The target is a flagellar FliJ family protein from Gammaproteobacteria.

Target sequence: MKSLRTLHRLQSHKLDNESKALTTLETRSAELQRSLDVLGQYRREMSRLPTYGSAFALHNRNIMHRQLGDLIDKQHEEKVALKLSIAQQKKVVLDAFVARKSSEIILERQRIRQSFETQRQEQKILDELALNQVRLDARDKR

Starting binder: SDSQRKLVASLEQFIKLSLDVFEAAMKEAGDAGDEELMARIRKEHGLQKGLALKYLDIRKAFL

In silico complex, binder last:
Amino acid sequence: MKSLRTLHRLQSHKLDNESKALTTLETRSAELQRSLDVLGQYRREMSRLPTYGSAFALHNRNIMHRQLGDLIDKQHEEKVALKLSIAQQKKVVLDAFVARKSSEIILERQRIRQSFETQRQEQKILDELALNQVRLDARDKR
Amino acid sequence: SDSQRKLVASLEQFIKLSLDVFEAAMKEAGDAGDEELMARIRKEHGLQKGLALKYLDIRKAFL
């Protein structure tokens, strides 16, 4: 009973910690997506800017387009890696939840069994008291 | 956040690099005496810089 209650407490702490870790990862994923959305919009607007045909302006536009692409690719790679970490962390959270639930079920079964055994011992005592009273009554008639 | 700081820094570096390219292009066109090309480069740089500043300001609003 005591060591299983200690295990359940540890499992509750683990579930809480792993759930907080998942929330942190999901928050970071949302931040990366907002950044990617803004960069994508910038890239599209840059592609629609008028050109007056100068070779130097086209060269500058190509440099800017390439640098934005590199930045987008880097952040996309970070988000892909983060998606994998989130999937793995979701499994960790689920496993922690299941482990704590298993301990809860065992604790409840033990509580019910202890209650049942206590009731049996109390009934046994009451039956013995009633039997002894019958014996005492029979001796007095004697 | 680290991601937002990196993004702001990248945009600022991008604007700085774009200015370097613009200045080089203007010098070359100026050495050639091509005033019409200089005007085109100036106008195109203004549009590109304006767009970059728009996105830099949007990001600072999220910080």
């Amino acid at each position: 009973m005591k060591s299983l209650r200690t295990l359940h407490r540890l499992q509750s702490h683990k579930l809480d910690n792993e759930s907080k870790a998942l929330t942190t990862l999901e928050t970071r994923s949302a931040e990366l997506q907002r950044s990617l959305d803004v960069l994508g919009q910038y890239r599209r607007e840059m592609s629609r800017l008028p050109t007056y045909g100068s070779a130097f302006a086209l060269h500058n536009r190509n440099i800017m387009h390439r640098q934005l692409g590199d930045l987008i690719d880097k952040q996309h790679e970070e988000k892909v890696a983060l998606k994998l970490s989130i999937a793995q962390q979701k499994k960790v959270v689920l496993d922690a939840f299941v482990a704590r639930k298993s301990s809860e079920i065992i604790l409840e079964r033990q509580r019910i069994r202890q209650s049942f055994e206590t009731q049996r011992q109390e009934q046994k005592i009451l039956d013995e008291l009633a039997l002894n009273q019958v014996r005492l009554d029979a001796r007095d008639k004697r | 956040s680290d991601s937002q700081r990196k993004l702001v820094a990248s945009l600022e570096q991008f604007i700085k690099l774009s200015l370097d390219v613009f200045e080089a292009a203007m010098k070359e066109a100026g050495d050639a005496g091509d005033e019409e090309l200089m005007a085109r480069i100036r106008k195109e740089h203004g549009l590109q810089k304006g767009l970059a500043l728009k996105y830099l300001d949007i990001r600072k609003a999220f910080l």

All structures and binding effects here are computed rather than measured, and may be mistaken.

## Round 1: L11A/A52G

Binder Leu11, in helix 1, rests against target Tyr42, which Ala52 in binder helix 2 only grazes. The variant ranks far worse than the start, with no reliable binding pose. Lost hydrophobic packing or a helix loosened by glycine could be responsible.

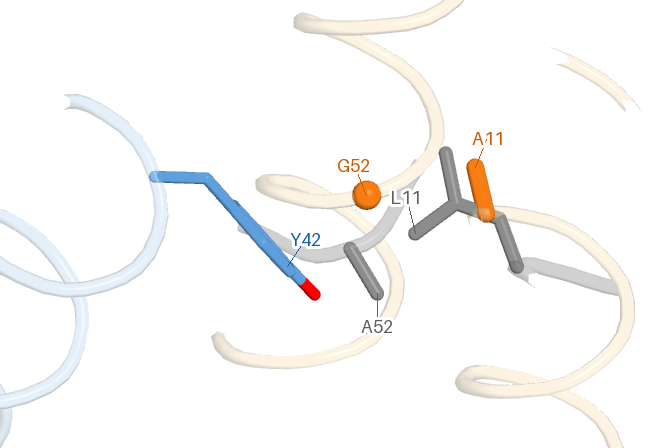
L11A/A52G near target Tyr42, with old side chains gray, new ones orange and target residues blue. In every panel, a dashed line is a polar contact in that particular model; only those that persist from model to model count as bonds in the text.

## Round 2: A25I

In binder helix 1, Ala25 sits against target Phe56. The change is predicted to be very harmful. No dependable complex emerges, suggesting that this spot lacks room for a larger, branched side chain.

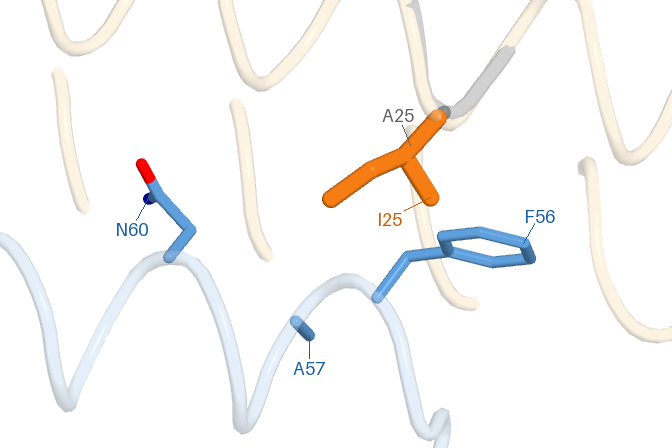
A25I laid onto the earlier pose, with target Phe56, Ala57 and Asn60.

## Round 3: L37V

Leu37, in binder helix 2, brushes target Ser54. With valine, the design is predicted to bind more weakly. Val37 makes no lasting contact, and binder Leu11 and Ile41 lose target Tyr42 and Phe56 respectively, although packing appears elsewhere. Valine's lower helix preference may shift the fit.

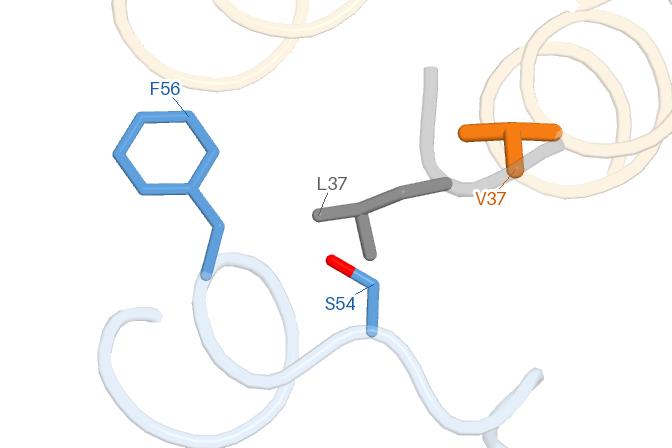
L37V with target Ser54 and Phe56.

## Round 4: Y55F

Binder Tyr55, in helix 2, lies against target Val38, Gln41, Tyr42 and Glu45, hydrogen bonding to Gln41 and Glu45. Removing its hydroxyl is predicted to be harmful. Phenylalanine keeps only target Val38 and Tyr42, so the hydroxyl probably secures the polar edge of this patch.

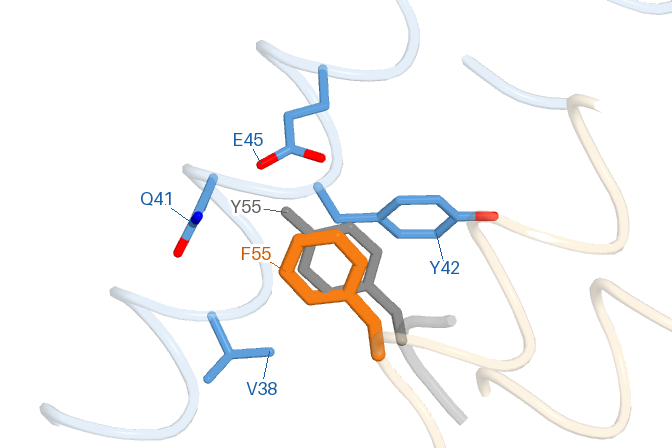
Y55F with target Val38, Gln41, Tyr42 and Glu45.

## Round 5: L7K/L11I

In helix 1, binder Leu7 meets target Ser35, Leu39 and Leu71, while binder Leu11 meets target Tyr42. The pair ranks worse. Ile11 reaches target Leu39 and Tyr42, but Lys7 finds no stable partner, and binder Ser18 loses its hydrogen bond to target Asn60. A charge facing leucines is a plausible cause, though neither change is tested alone.

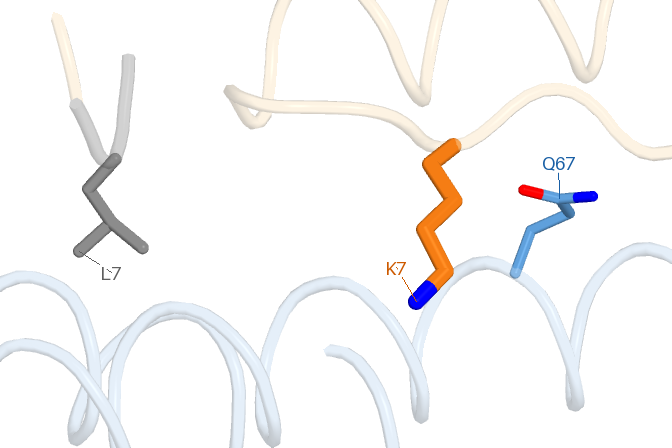
L7K with target Gln67, the old binder laid onto the new pose.

## Round 6: S1D/E28Y

Ser1, at the binder's tip, lightly touches target Glu31, while Glu28 in binder helix 1 has no consistent target contact. This variant is predicted to bind much more weakly and has no reliable pose. The sparse original contacts do not explain why.

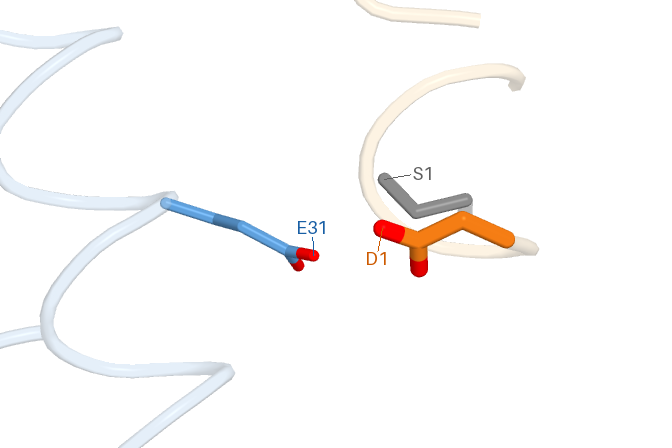
S1D with target Glu31.

## Round 7: L17E

Leu17, in binder helix 1, skims target Ile63 and Gln67. The change is predicted to be helpful, and this variant replaces the start as the running best. Glu17 has no steady partner, but binder Leu7, Leu11 and Ser18 gain packing with target Gln75, Leu39 and Met64 respectively, while Ser18 gives up its bond to target Asn60. Glutamate may suit a partly exposed edge, letting the helix settle differently.

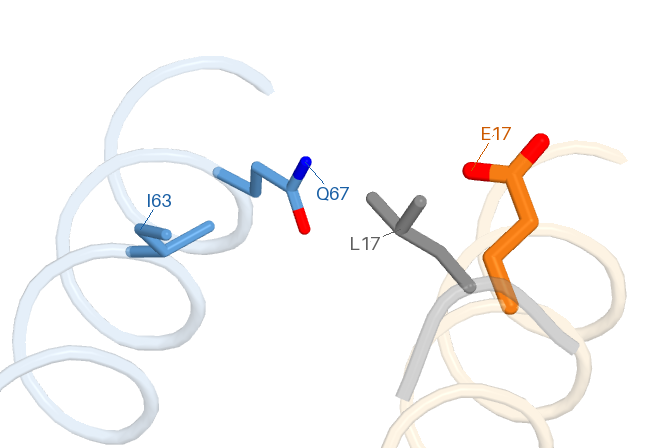
L17E with target Ile63 and Gln67.

## Round 8: G50A/Y55L

In binder helix 2, Gly50 has no regular partner, while Tyr55 covers target Val38, Gln41, Tyr42 and Glu45, now hydrogen bonding only to the last. The variant ranks far below the running best, without a credible pose. Given round 4, losing tyrosine is the likelier cause.

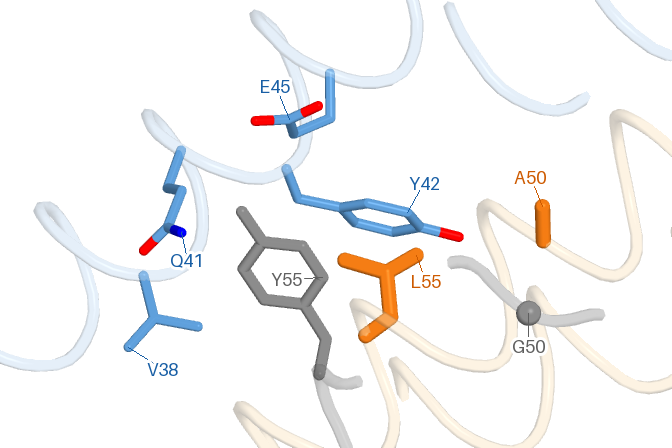
G50A/Y55L with target Val38, Gln41, Tyr42 and Glu45.

## Round 9: I15T/A52L

Binder Ile15 and Ala52 graze target Tyr42 from helices 1 and 2. Together the changes are predicted to be very harmful, and the binder cannot be placed reliably. Threonine may weaken hydrophobic packing, or leucine may crowd it.

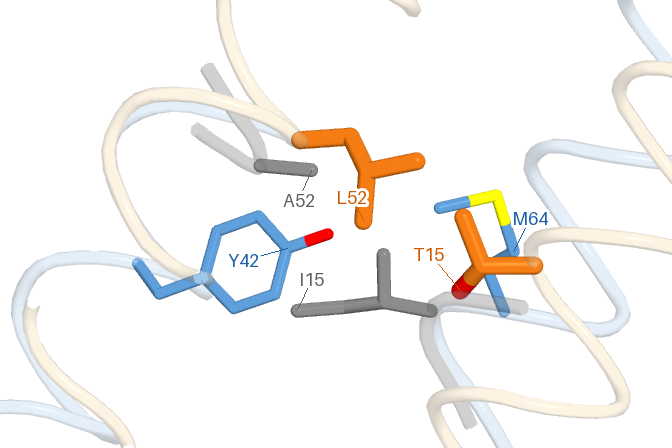
I15T/A52L with target Tyr42 and Met64.

## Round 10: Y55L

Binder Tyr55, spanning target Val38, Gln41, Tyr42 and Glu45, now changes alone. Predicted binding is much weaker, with no convincing complex, so Y55L is enough to account for round 8. Leucine does more damage than phenylalanine did on the starting design, suggesting that ring and hydroxyl both contribute.

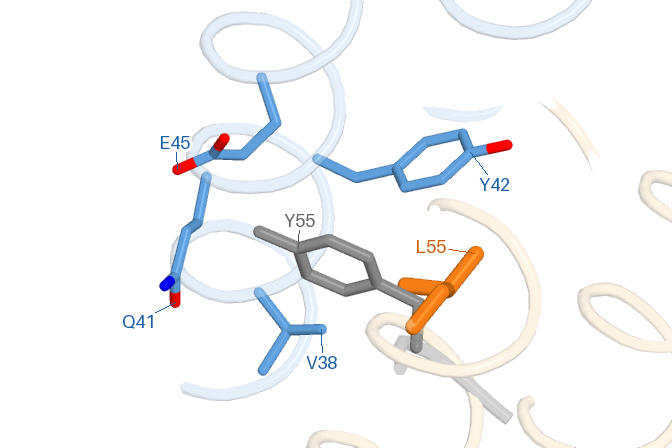
Y55L with target Val38, Gln41, Tyr42 and Glu45.

## Round 11: Q48F/A52M

In binder helix 2, Gln48 lies against target Leu49 and Met64, and Ala52 just reaches target Tyr42. The result ranks far worse and yields no trustworthy pose. Two enlarged side chains may overfill the interface. All three replacements of binder Ala52 fare badly, but each comes with a second change.

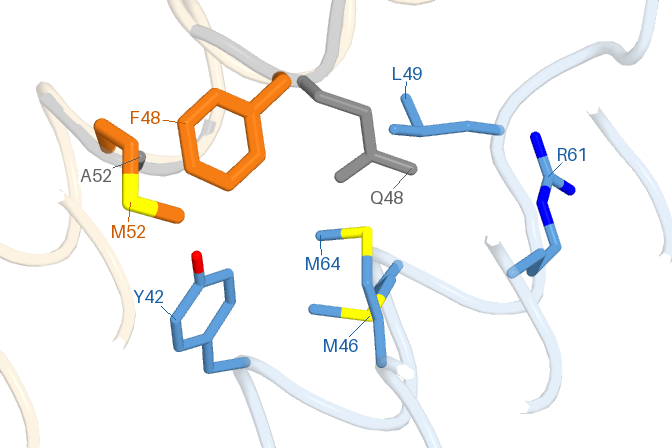
Q48F/A52M laid onto the earlier pose, with target Tyr42, Met46, Leu49, Arg61 and Met64.

## Round 12: L37K/K43R

Binder Leu37 brushes target Ser54, and binder Lys43, also in helix 2, leans on target Tyr52. The variant is predicted to bind more weakly. Arg43 keeps that packing, while Lys37 has no lasting contact. Binder Glu44 gains hydrogen bonds to target Ser54 and the Tyr52 backbone but loses a salt bridge to target Arg61. Binder Leu7 and Leu11 also shed some packing, and these losses may outweigh the gains.

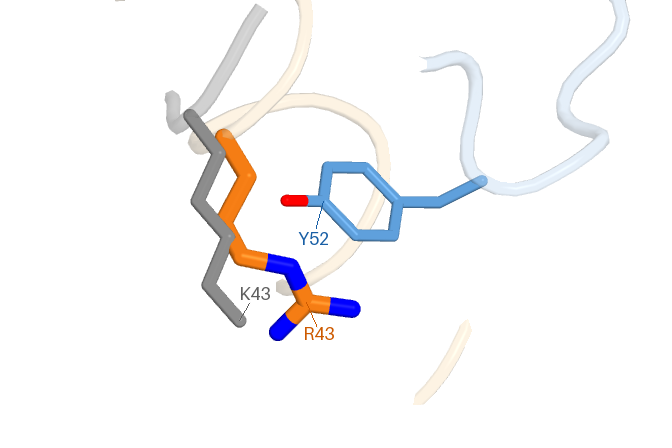
K43R with target Tyr52.

## Round 13: K54I

Lys54, in binder helix 2, forms a salt bridge with target Glu45. Isoleucine ranks far worse, leaving the pose uncertain. The likely reason is that a nonpolar side chain cannot pair with the carboxylate.

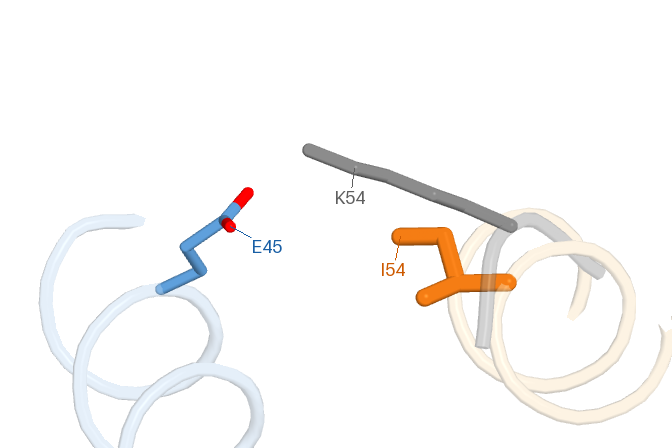
K54I laid onto the earlier pose, with target Glu45.

## Round 14: I15A/L51E

Binder Ile15 lightly touches target Tyr42, while Leu51 in binder helix 2 nestles among target Tyr42, Glu45, Met46 and Leu49. The pair is predicted to be very harmful, and no reliable complex results. Burying a negative charge beside target Glu45 is probably costly, though trimming binder Ile15 may contribute.

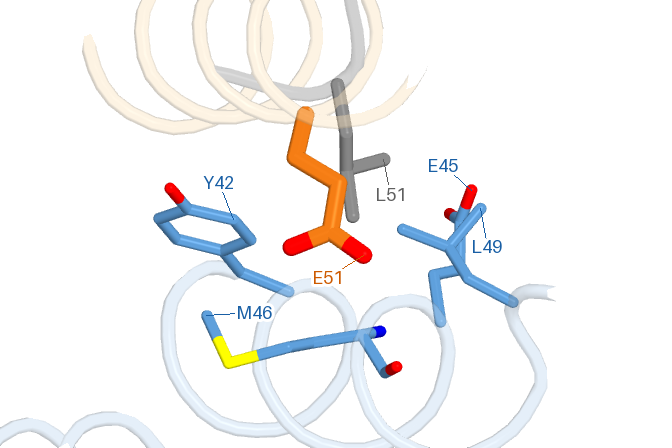
L51E laid onto the earlier pose, with target Tyr42, Glu45, Met46 and Leu49.

## Round 15: F14I/V21R

In helix 1, binder Phe14 contacts target Tyr42, Met46, Met64, Gln67 and Leu68, and binder Val21 contacts target Phe56. The variant is predicted to bind more tightly, so both changes join L17E in the running best.

Ile14 keeps only target Gln67, whereas Arg21 lies along target Phe56 and Ile63 and hydrogen bonds to Asn60. Binder Glu17 and Ser18 gain hydrogen bonds to target Gln67 and Asn60 respectively, although binder Glu44 loses its salt bridge. Arginine's long stem and polar tip may suit this mixed surface, and the smaller isoleucine may let the helix reseat. Their contributions cannot be separated.

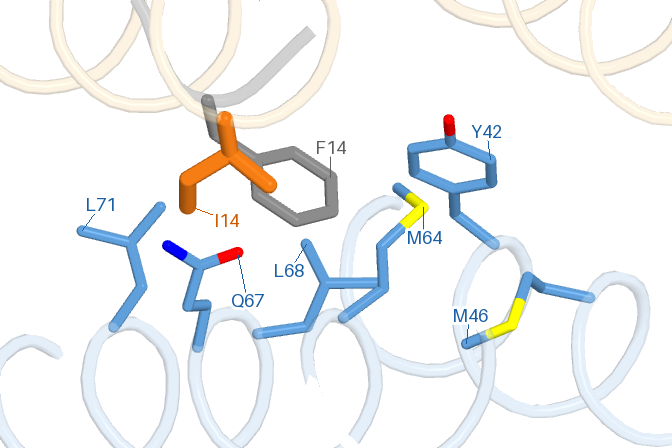
F14I with target Tyr42, Met46, Met64, Gln67, Leu68 and Leu71.

## Round 16: Q48V/L51M

Binder Gln48 now touches target Met64, and binder Leu51 still sits among target Tyr42, Glu45, Met46 and Leu49. The changes are predicted to be harmless but bring no clear gain and are not kept. Val48 meets target Met46 instead, and Met51 retains leucine's partners, probably because it is similarly sized and hydrophobic.

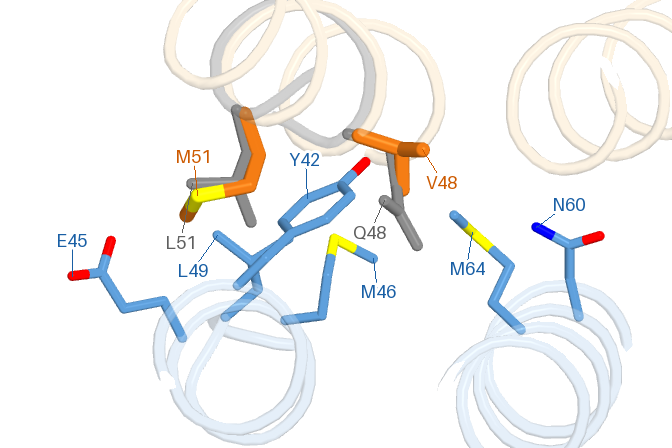
Q48V/L51M with target Tyr42, Glu45, Met46, Leu49, Asn60 and Met64.

## Round 17: K43Q

Binder Lys43 rests on Tyr52 in the target's loop. Glutamine ranks about the same, and the running best stands. The contact persists, suggesting that it depends more on the side chain's stem than on its charge.

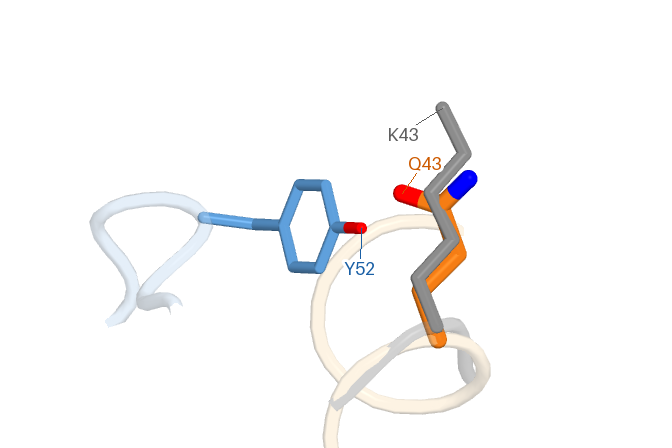
K43Q with target Tyr52.

## What the predictions favor

The best design overall carries F14I/L17E/V21R, ranks far better than the start and has a confidently predicted interface.

Final binder: SDSQRKLVASLEQIIKESLDRFEAAMKEAGDAGDEELMARIRKEHGLQKGLALKYLDIRKAFL

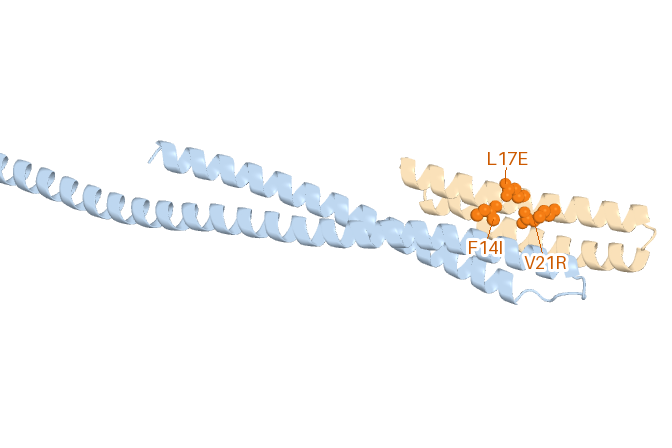
The final complex, with the target pale blue, the binder pale orange and the F14I/L17E/V21R side chains as orange spheres.

On binder helix 2, the predictions favor tyrosine at 55 for packing and hydrogen bonds, lysine at 54 opposite target Glu45, and leucine or methionine at 51 against target Tyr42, Met46 and Leu49. Binder position 43 accepts glutamine, and 48 accepts valine alongside L51M, while 37 does best as leucine.

On binder helix 1, they favor hydrophobic residues at 7 and 11, facing target Leu71, Leu39 and Tyr42, and a small alanine at 25 against target Phe56. Glutamate is preferred at binder position 17, as is isoleucine at 14 combined with arginine at 21, which reaches target Asn60.

The predictions argue against removing binder Tyr55's ring or hydroxyl, making Lys54 nonpolar, or adding branched bulk at Ala25. On the weaker evidence of paired changes, they also discourage charges at binder positions 7 and 51, shrinking 11 or 15, replacing Ala52, and the unexplained S1D/E28Y combination.